Editing a minibinder against an Edwardsiella permease

The binder, a helical protein of 75 residues, covered a patch of an Edwardsiella permease where the side of a helix lay next to a proline-containing stretch of loop and helix. This surface mixed nonpolar side chains with glutamines and exposed backbone. Every structure here was computed, and any effect on binding is a prediction, not a measurement.

Target sequence (possibly a single domain): MMTREERAMSRYDQGKQVFDYYTQQSKHHLSDEIGDVAPEIQRYIVEFVFGEIYARPGLSPGEKTLTAISALATLGSCEAELTANINNALNVAVAPKKILDTLIHLIPYAGLPRTLNAIRVAQRVFADRDITLPRPPASTRSHGAPDGE

Starting binder: SKMLEELLAQFSPEELEEYKRAFRGLSPKQKKLALNMARVMVRNGSFDADEARSIKKGENAALLVAVMIVLAQNQ

Co-folded model of the target and the binder:
């Protein structure tokens, strides 16, 4: 017979499983200073942001990360959180090109300056992971336009 | 389970094999994280067959397989 304790999982434990899935236990999340000064903020992030909001049905993990990226890029001045959320998107297998295409899609809404700043953040994350995006072969473009230059 | 049957019915054998490869390609740490996430999703009722269709085409395919494994283990 299973006891109730064997079936129960605390809010923190459930949130931690979701949190670890997205962050892959990497060091790009909250700094030690925030945890030392306001440990309840770390608990809110684990239990509420990940344990409740990110645990909701309706969006795939990739869609959730792209939604967060879009909001943070548009808000601006959130580079630490934008960095963390781009890393989370990569951790849940969102393609790097899809992240860039998402940011480009923001231009009509966030404007070029905020979008370029967000693209620079993404470029730094990709560089830290040794990710290089494909581009057209230079020889194909250099020989002239494909349509009969 | 009914959920597992609904998930299996939404995908061709070729799609399911592709998704299984995505899961098998994960590191041991990544497999553990995906299975733990899947257990939370199944326990909370936060995954359904209609959502499986939106995950397809490579994004989160490994998580879909992790959900199927957890559903099969709960039978």
């Amino acid at each position: 017979m299973m006891t109730r304790e064997e079936r129960a999982m605390s809010r923190y434990d459930q949130g931690k499983q979701v949190f670890d899935y997205y962050t892959q236990q990497s060091k790009h999340h909250l700094s030690d200073e925030i945890g030392d000064v306001a440990p309840e903020i770390q608990r809110y992030i684990v239990e509420f942001v990940f344990g409740e909001i990110y645990a909701r049905p309706g969006l795939s993990p990739g869609e959730k990360t792209l939604t967060a990226i879009s909001a943070l890029a548009t808000l601006g001045s959130c580079e630490a959180e934008l960095t963390a959320n781009i890393n989370n998107a990569l951790n849940v297998a969102v393609a790097p090109k899809k992240i860039l295409d998402t940011l480009i899609h923001l231009i009509p809404y966030a404007g070029l300056p905020r979008t370029l700043n967000a693209i620079r953040v993404a470029q730094r994350v990709f560089a830290d992971r040794d990710i290089t995006l494909p581009r057209p072969p230079a020889s194909t473009r250099s020989h002239g336009a494909p349509d009969g230059e | 389970s009914k959920m597992l049957e609904e998930l299996l019915a939404q995908f061709s054998p070729e799609e399911l094999e592709e998704y299984k490869r995505a899961f098998r390609g994960l590191s041991p740490k990544q497999k553990k994280l995906a299975l733990n996430m899947a257990r939370v999703m199944v326990r909370n009722g936060s995954f359904d067959a209609d959502e499986a269709r939106s995950i397809k085409k490579g994004e989160n395919a490994a998580l879909l397989v992790a959900v199927m494994i957890v559903l099969a283990q709960n039978q």

At the start, binder helix 3 ran along the target from Gln14 to Gln25, while helices 4 and 5 and their adjoining loops met the target around Pro57 and Pro61. Each variant was made from the parent, the best design at the time, and compared with it. All edits refer to the binder.

The first variant was p.Lys29Arg+p.Asn60Phe. Lys29, in helix 3, hydrogen-bonded to the backbone of target Gln24 and lay against Gln25; the loop residue Asn60 touched target Pro61. The variant was inferior by the score. It could not be placed reliably on the target, so neither the broader arginine tip nor the bulky ring could be singled out.

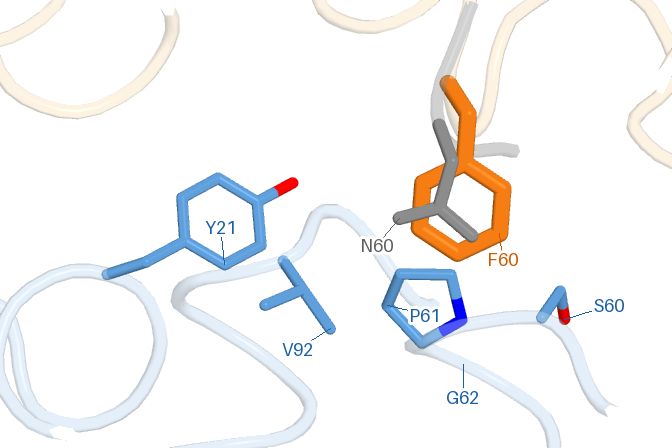
The p.Asn60Phe edit near target Tyr21, Pro61 and Val92, with the old side chain gray, the new one orange and target residues blue. Only one of the repeated predictions is pictured each time, with dashes for its possible hydrogen bonds; the text counts only contacts that most of the models share.

In p.Met37Gln+p.Glu51Gln, Met37 of helix 3 had rested on target Val18 and Tyr21, and Glu51 of helix 4 had touched target Pro57 and hydrogen-bonded to the Gly58 backbone. The pair was predicted to be damaging. Its binding mode was uncertain. An amide may suit that nonpolar patch less well than methionine, though the edits were not separated.

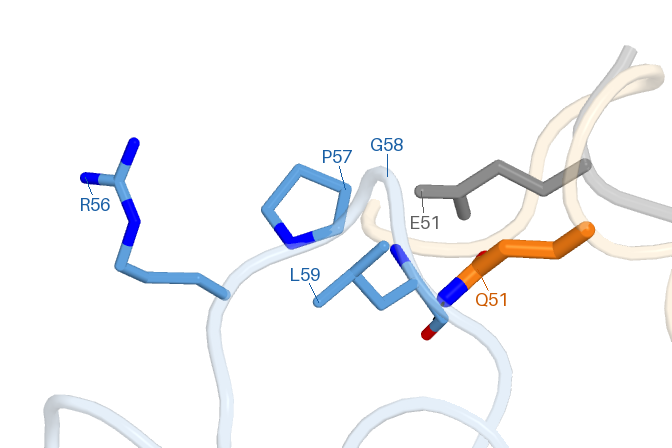
The p.Glu51Gln edit beside target Pro57, Gly58 and Leu59.

Next, p.Asn60Asp put a negative charge on the loop residue beside target Pro61. This was predicted to be tolerated, and the parent was kept. Aspartate, nearly the same shape as asparagine, preserved the proline contact.

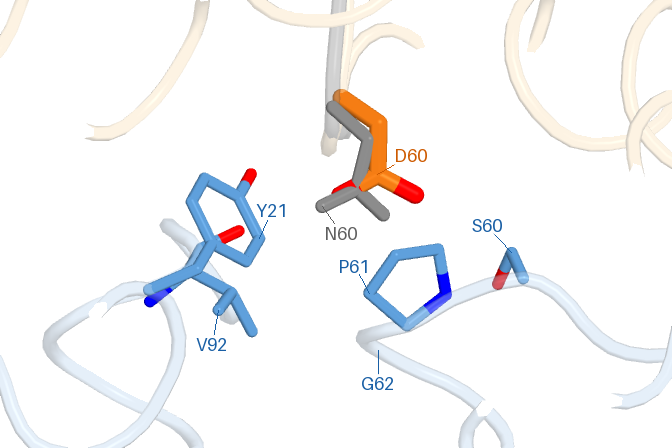
The p.Asn60Asp edit near target Tyr21, Pro61 and Val92.

The edit p.Ile55Ser shortened a helix 4 residue that had no persistent target contact. By the score it was about level with the parent, which stayed. Serine made no lasting contact either, suggesting that this pose depended little on the position.

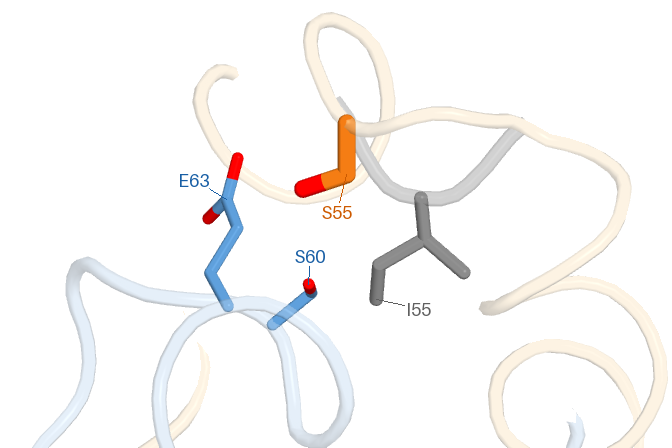
The p.Ile55Ser edit with target Ser60 and Glu63.

The variant p.Glu51Ala+p.Leu63Phe changed the glutamate at target Pro57 and Gly58, along with a helix 5 leucine lying on target Tyr21 and Pro61. It was predicted to be tolerated, without displacing the parent. Ala51 lost touch with the target, Phe63 kept the leucine's partners, and binder Asn60 gained a hydrogen bond to the target Val92 backbone. Either the Glu51 contacts mattered little here, or the other changes offset their loss.

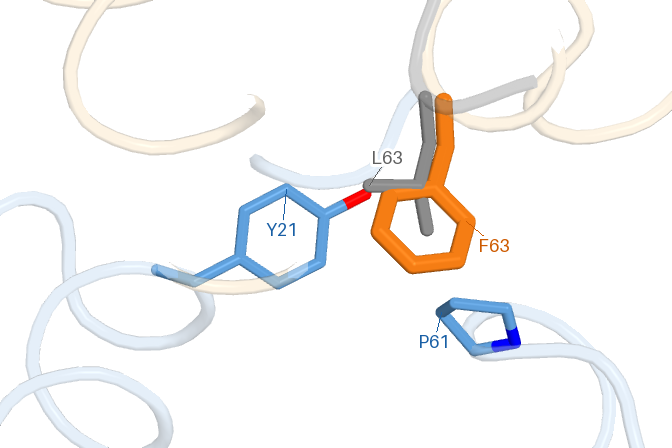
The p.Leu63Phe edit beside target Tyr21 and Pro61.

In p.Ala34His+p.Asn60Asp, Ala34 of helix 3 had only grazed target Tyr21, and Asn60 had touched target Pro61. This variant was superior by the score and became the parent. His34 now lay against target Tyr21, while Asp60 lightly brushed target Tyr21, Ser60, Pro61, Gly62 and Val92. Since p.Asn60Asp alone had been neutral, the gain probably involved the histidine ring reaching the tyrosine, although it may have needed both edits.

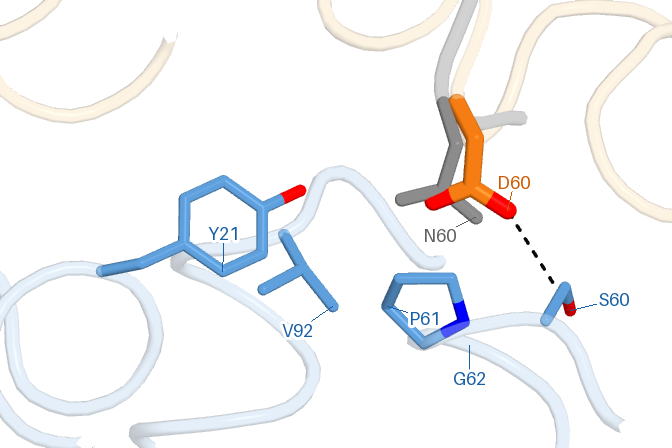
The p.Asn60Asp edit among target Tyr21, Ser60, Pro61, Gly62 and Val92.

The pair p.Met37Lys+p.Leu63Gln replaced the methionine on target Val18 and Tyr21 and the leucine on target Tyr21 and Pro61. It was predicted to be severely damaging. No dependable arrangement of the complex emerged. Putting a charge and an amide in place of the nonpolar cover around the tyrosine was a likely cause.

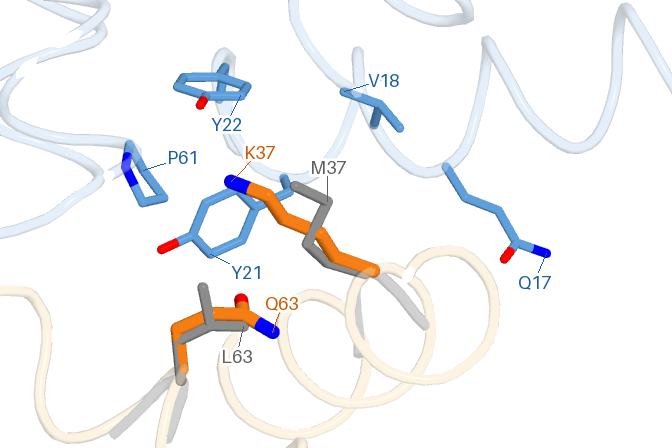
The p.Met37Lys+p.Leu63Gln variant superimposed on the parent's pose, with target Val18, Tyr21 and Pro61.

Then p.Tyr19Ala+p.Leu63Glu combined a change in helix 2, where Tyr19 had no regular target contact, with another at the leucine beside target Tyr21 and Pro61. The result was inferior by the score. The binder's position was left in doubt. A carboxylate may have been unwelcome on those rings, or losing Tyr19 may have disturbed the binder's fold.

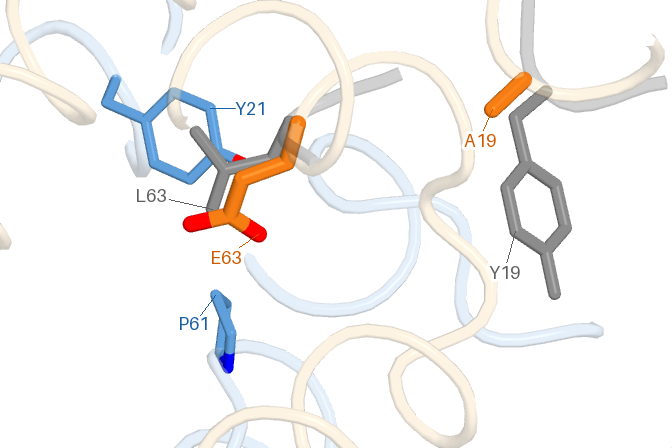
The p.Tyr19Ala+p.Leu63Glu edits, with target Tyr21 and Pro61.

On its own, p.Leu63Glu altered that same leucine at target Tyr21 and Pro61. The prediction was one of heavy damage. Again the binder had no trustworthy placement, so the glutamate was enough to do harm, probably because burying a charge against nonpolar rings is costly. Why adding p.Tyr19Ala had softened the decline was unclear.

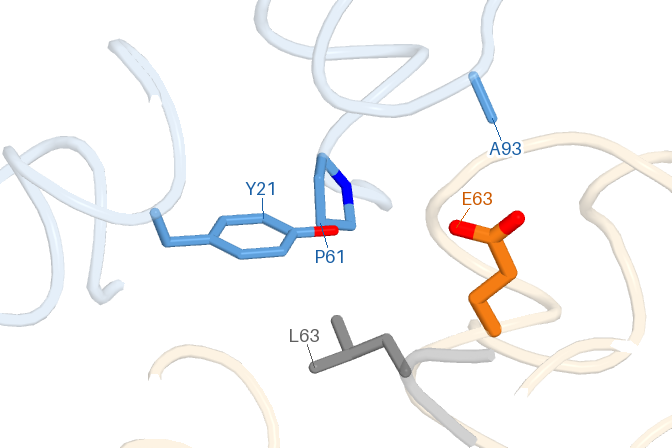
The p.Leu63Glu variant overlaid on the parent's pose, near target Tyr21, Pro61 and Ala93.

In helix 3, p.Leu33Phe+p.His34Phe replaced Leu33, which touched target Asp20 and Gln24, and His34, which touched target Tyr21. By the score this was far inferior. The model settled on no convincing complex. Adjacent phenyl rings may have crowded the target helix, or the histidine's polarity may have mattered.

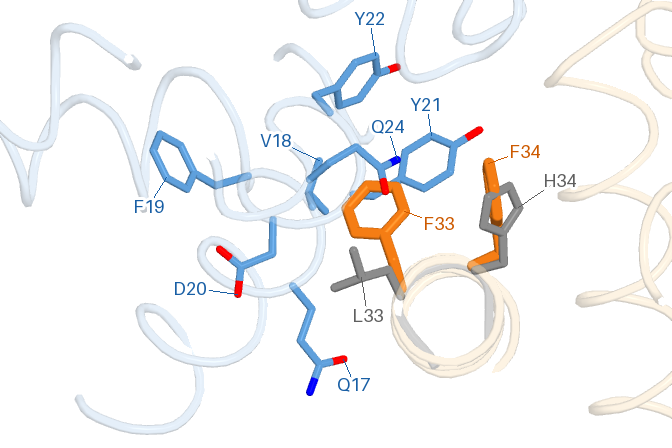
The p.Leu33Phe+p.His34Phe variant overlaid on the parent's pose, with target Asp20, Tyr21 and Gln24.

For p.Glu51Lys+p.Leu63Val, the old glutamate lay against target Pro57 and the leucine against target Tyr21 and Pro61. The combination was predicted to be damaging. Lys51 only skimmed the target loop from Pro57 to Ser60, and Val63 kept target Tyr21 but lost Pro61. Reversed charge, shorter reach or both could have been responsible.

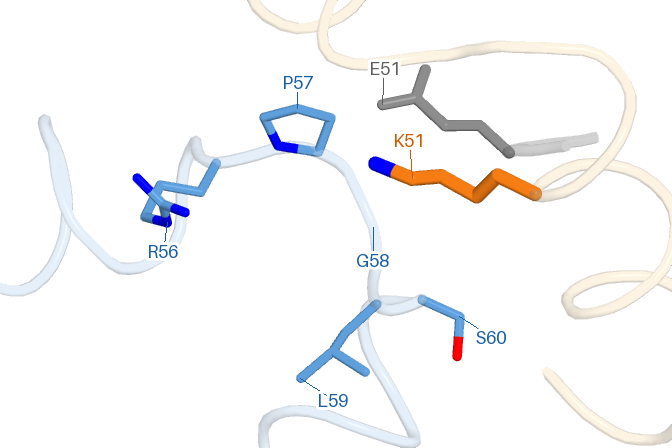
The p.Glu51Lys edit beside the target loop from Arg56 to Ser60.

The edit p.Val67Ala trimmed a helix 5 residue with no sustained target contact. It was predicted to be strongly advantageous and was carried forward into the new parent. Ala67 did not engage the target either, but the interface rearranged. Binder Met37 gained target Tyr22, Met41 gained target Pro61, and Glu51 gained target Leu59. Binder Ser46 largely withdrew from target Pro57, Leu63 left target Pro61, and Glu59 lost a salt bridge to target Lys98. The smaller side chain may have let the binder's helices settle differently and present a better-fitting face.

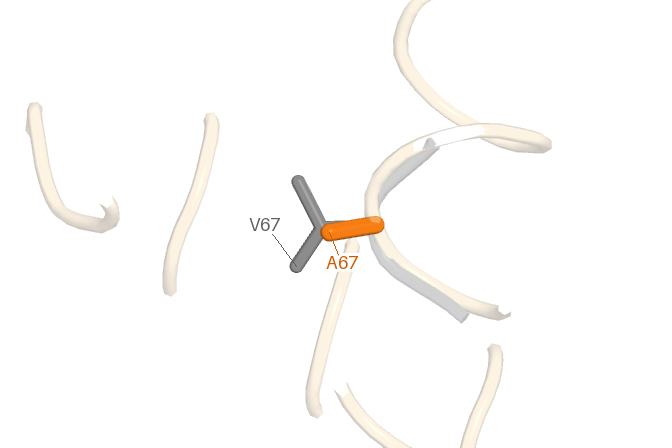
The p.Val67Ala edit, with no target residue close enough to draw.

Farther along helix 5, p.Gln73Glu added a charge where glutamine had made no stable target contact. The variant was greatly inferior by the score. Glu73 also stayed clear of the target, yet the newly gained contacts of binder Met37, Met41 and Glu51 vanished. The effect seemed indirect; negative charge near a helix's C-terminal end can destabilize it, but the contacts established no cause.

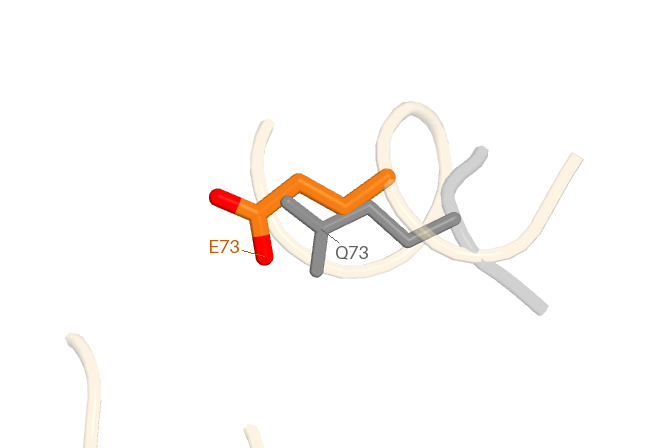
The p.Gln73Glu edit, with no target residue near enough to show.

Also in helix 5, p.Ala62Ile enlarged a residue without lasting target contact. Severe damage was predicted. Ile62 remained off the interface, but binder Met37 lost target Tyr22 and Glu51 lost target Leu59 and Ser60, while binder Ser46 and Ile55 picked up target Pro57 and Ser60, respectively. The branched side chain may have nudged the binder's helices out of their arrangement.

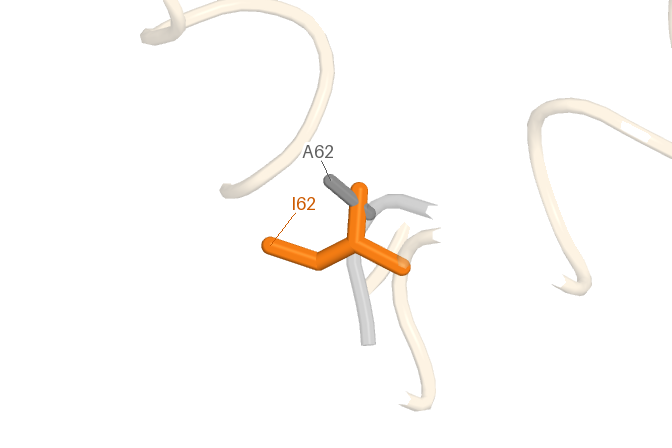
The p.Ala62Ile edit, with no target residue within drawing range.

The variant p.Asp48Thr+p.Arg53Glu changed a loop aspartate and a helix 4 arginine, neither in regular contact with the target. It proved far inferior by the score. Its pose was unreliable, and the contacts offered no explanation.

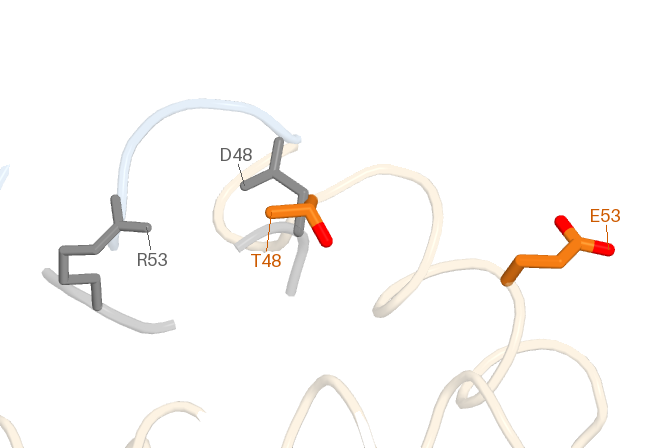
The p.Asp48Thr+p.Arg53Glu variant superimposed on the parent's pose, with no target residue close enough to draw.

In p.Ser46Ala+p.Glu51Val, the loop serine had grazed target Pro57 and the glutamate had rested on target Leu59 and Ser60. This was predicted to be highly damaging. Ala46 still grazed the proline, but Val51 lost the target and the pose moved. Binder Asn74 reached target Tyr21, Pro61 and Gly62, while binder Met37, Ser54 and Ile55 lost target Tyr22, Glu63 and Pro61, respectively. Valine may have been too short for this parent's pose, though its effect was not isolated.

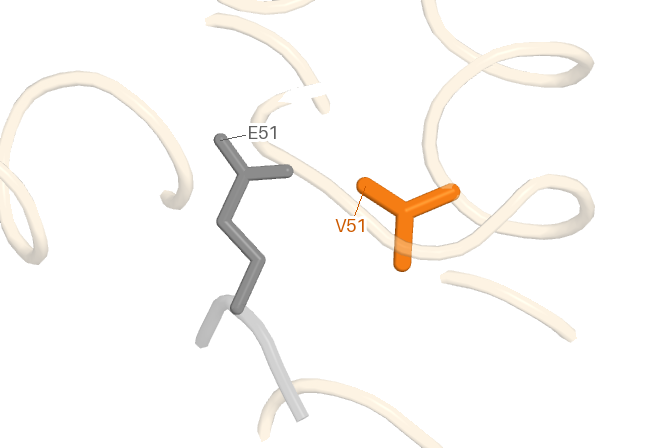
The p.Glu51Val edit with the parent laid onto the variant's pose and no target residue near enough to show.

The pair p.Glu51Ile+p.Glu59Asp changed the glutamate on target Leu59 and Ser60 together with the loop residue Glu59, which hydrogen-bonded to target Ser60 and the backbone of Gly62 and Glu63. The score rated it much inferior. Neither replacement held the target, and the binder shifted, gaining a salt bridge from Arg43 to target Glu6 but losing contacts with target Gln17, Tyr22 and Glu63. Backbone amides at the start of a helix welcome a carboxylate, and aspartate may have fallen short of them; the isoleucine could also have contributed.

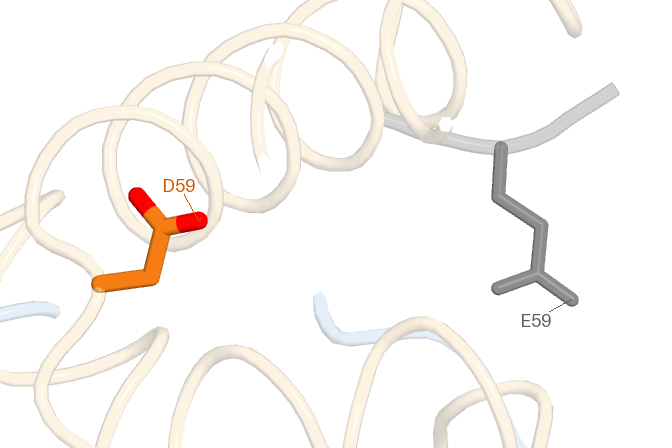
The p.Glu59Asp edit with the parent laid onto the variant's pose and no target residue close enough to draw.

With p.Val40His+p.Ser46Ile, larger side chains replaced the helix 3 valine on target Val18 and the serine at the edge of target Pro57. They were predicted to be very damaging. The complex was too uncertain to assign contacts. Crowding at either site was plausible.

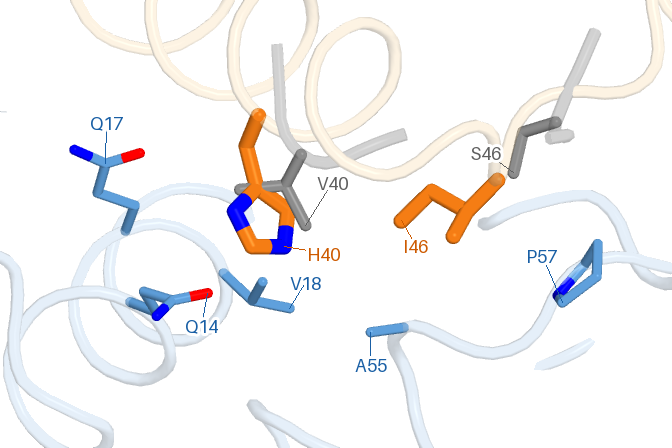
The p.Val40His+p.Ser46Ile edits near target Gln17, Val18 and Pro57.

The variant p.Arg53Glu+p.Gln73Glu placed glutamates in helices 4 and 5, at sites without persistent target contact. It was far inferior by the score. Both stayed off the target. Binder Leu63 regained target Pro61, but Glu51 lost target Ser60 and Glu59 lost its hydrogen bonds to the target backbone. Because p.Gln73Glu alone had caused a large decline, the role of p.Arg53Glu remained unresolved.

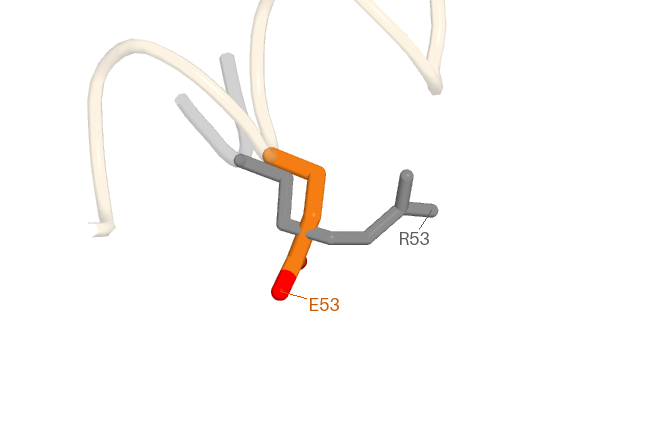
The p.Arg53Glu edit, with no target residue within drawing range.

The best design was p.Ala34His+p.Asn60Asp+p.Val67Ala. It was far superior to the start by the score, and its interface was modelled with confidence.

Final binder: SKMLEELLAQFSPEELEEYKRAFRGLSPKQKKLHLNMARVMVRNGSFDADEARSIKKGEDAALLVAAMIVLAQNQ

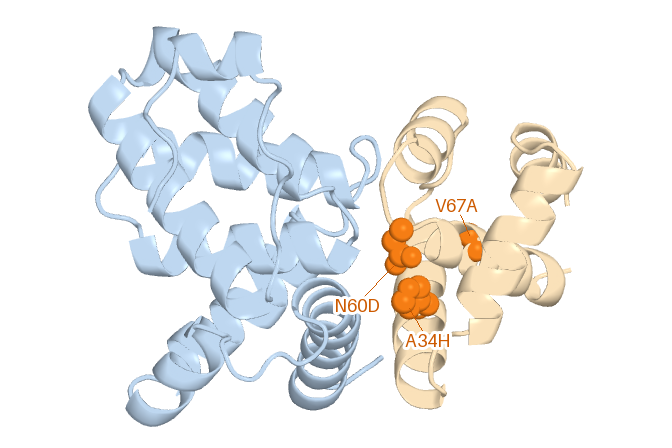
The whole final complex, with the target pale blue, the binder pale orange and side chains that differ from the start as orange spheres.

The predictions favored a mostly nonpolar enclosure of target Tyr21, built from binder His34, Met37 and Leu63, with Asp60 hydrogen-bonding to the tyrosine and pairing with the target Val92 backbone. Position 63 suited a sizeable hydrophobic residue: leucine, or phenylalanine in one early pair. Binder Met37 and Val40 covered target Val18, and Met41 and Ile55 covered target Pro61. Long glutamates were retained at binder positions 51 and 59, the first lying along target Leu59 and Ser60, the second hydrogen-bonding at the start of the adjoining target helix. At the rim, binder Lys29, Arg43, Asn44 and Ser54 made hydrogen bonds to target Gln25, Gln14, the Ala55 backbone and Glu63, respectively.

Away from the interface, the predictions favored small alanines at binder positions 62 and 67. They argued against glutamate at 63 or 73 and, on the weaker evidence of paired edits, against polar residues at 37, phenylalanines at 33 and 34, added bulk at 40 and 46, and shorter side chains at 51 and 59 in the final pose.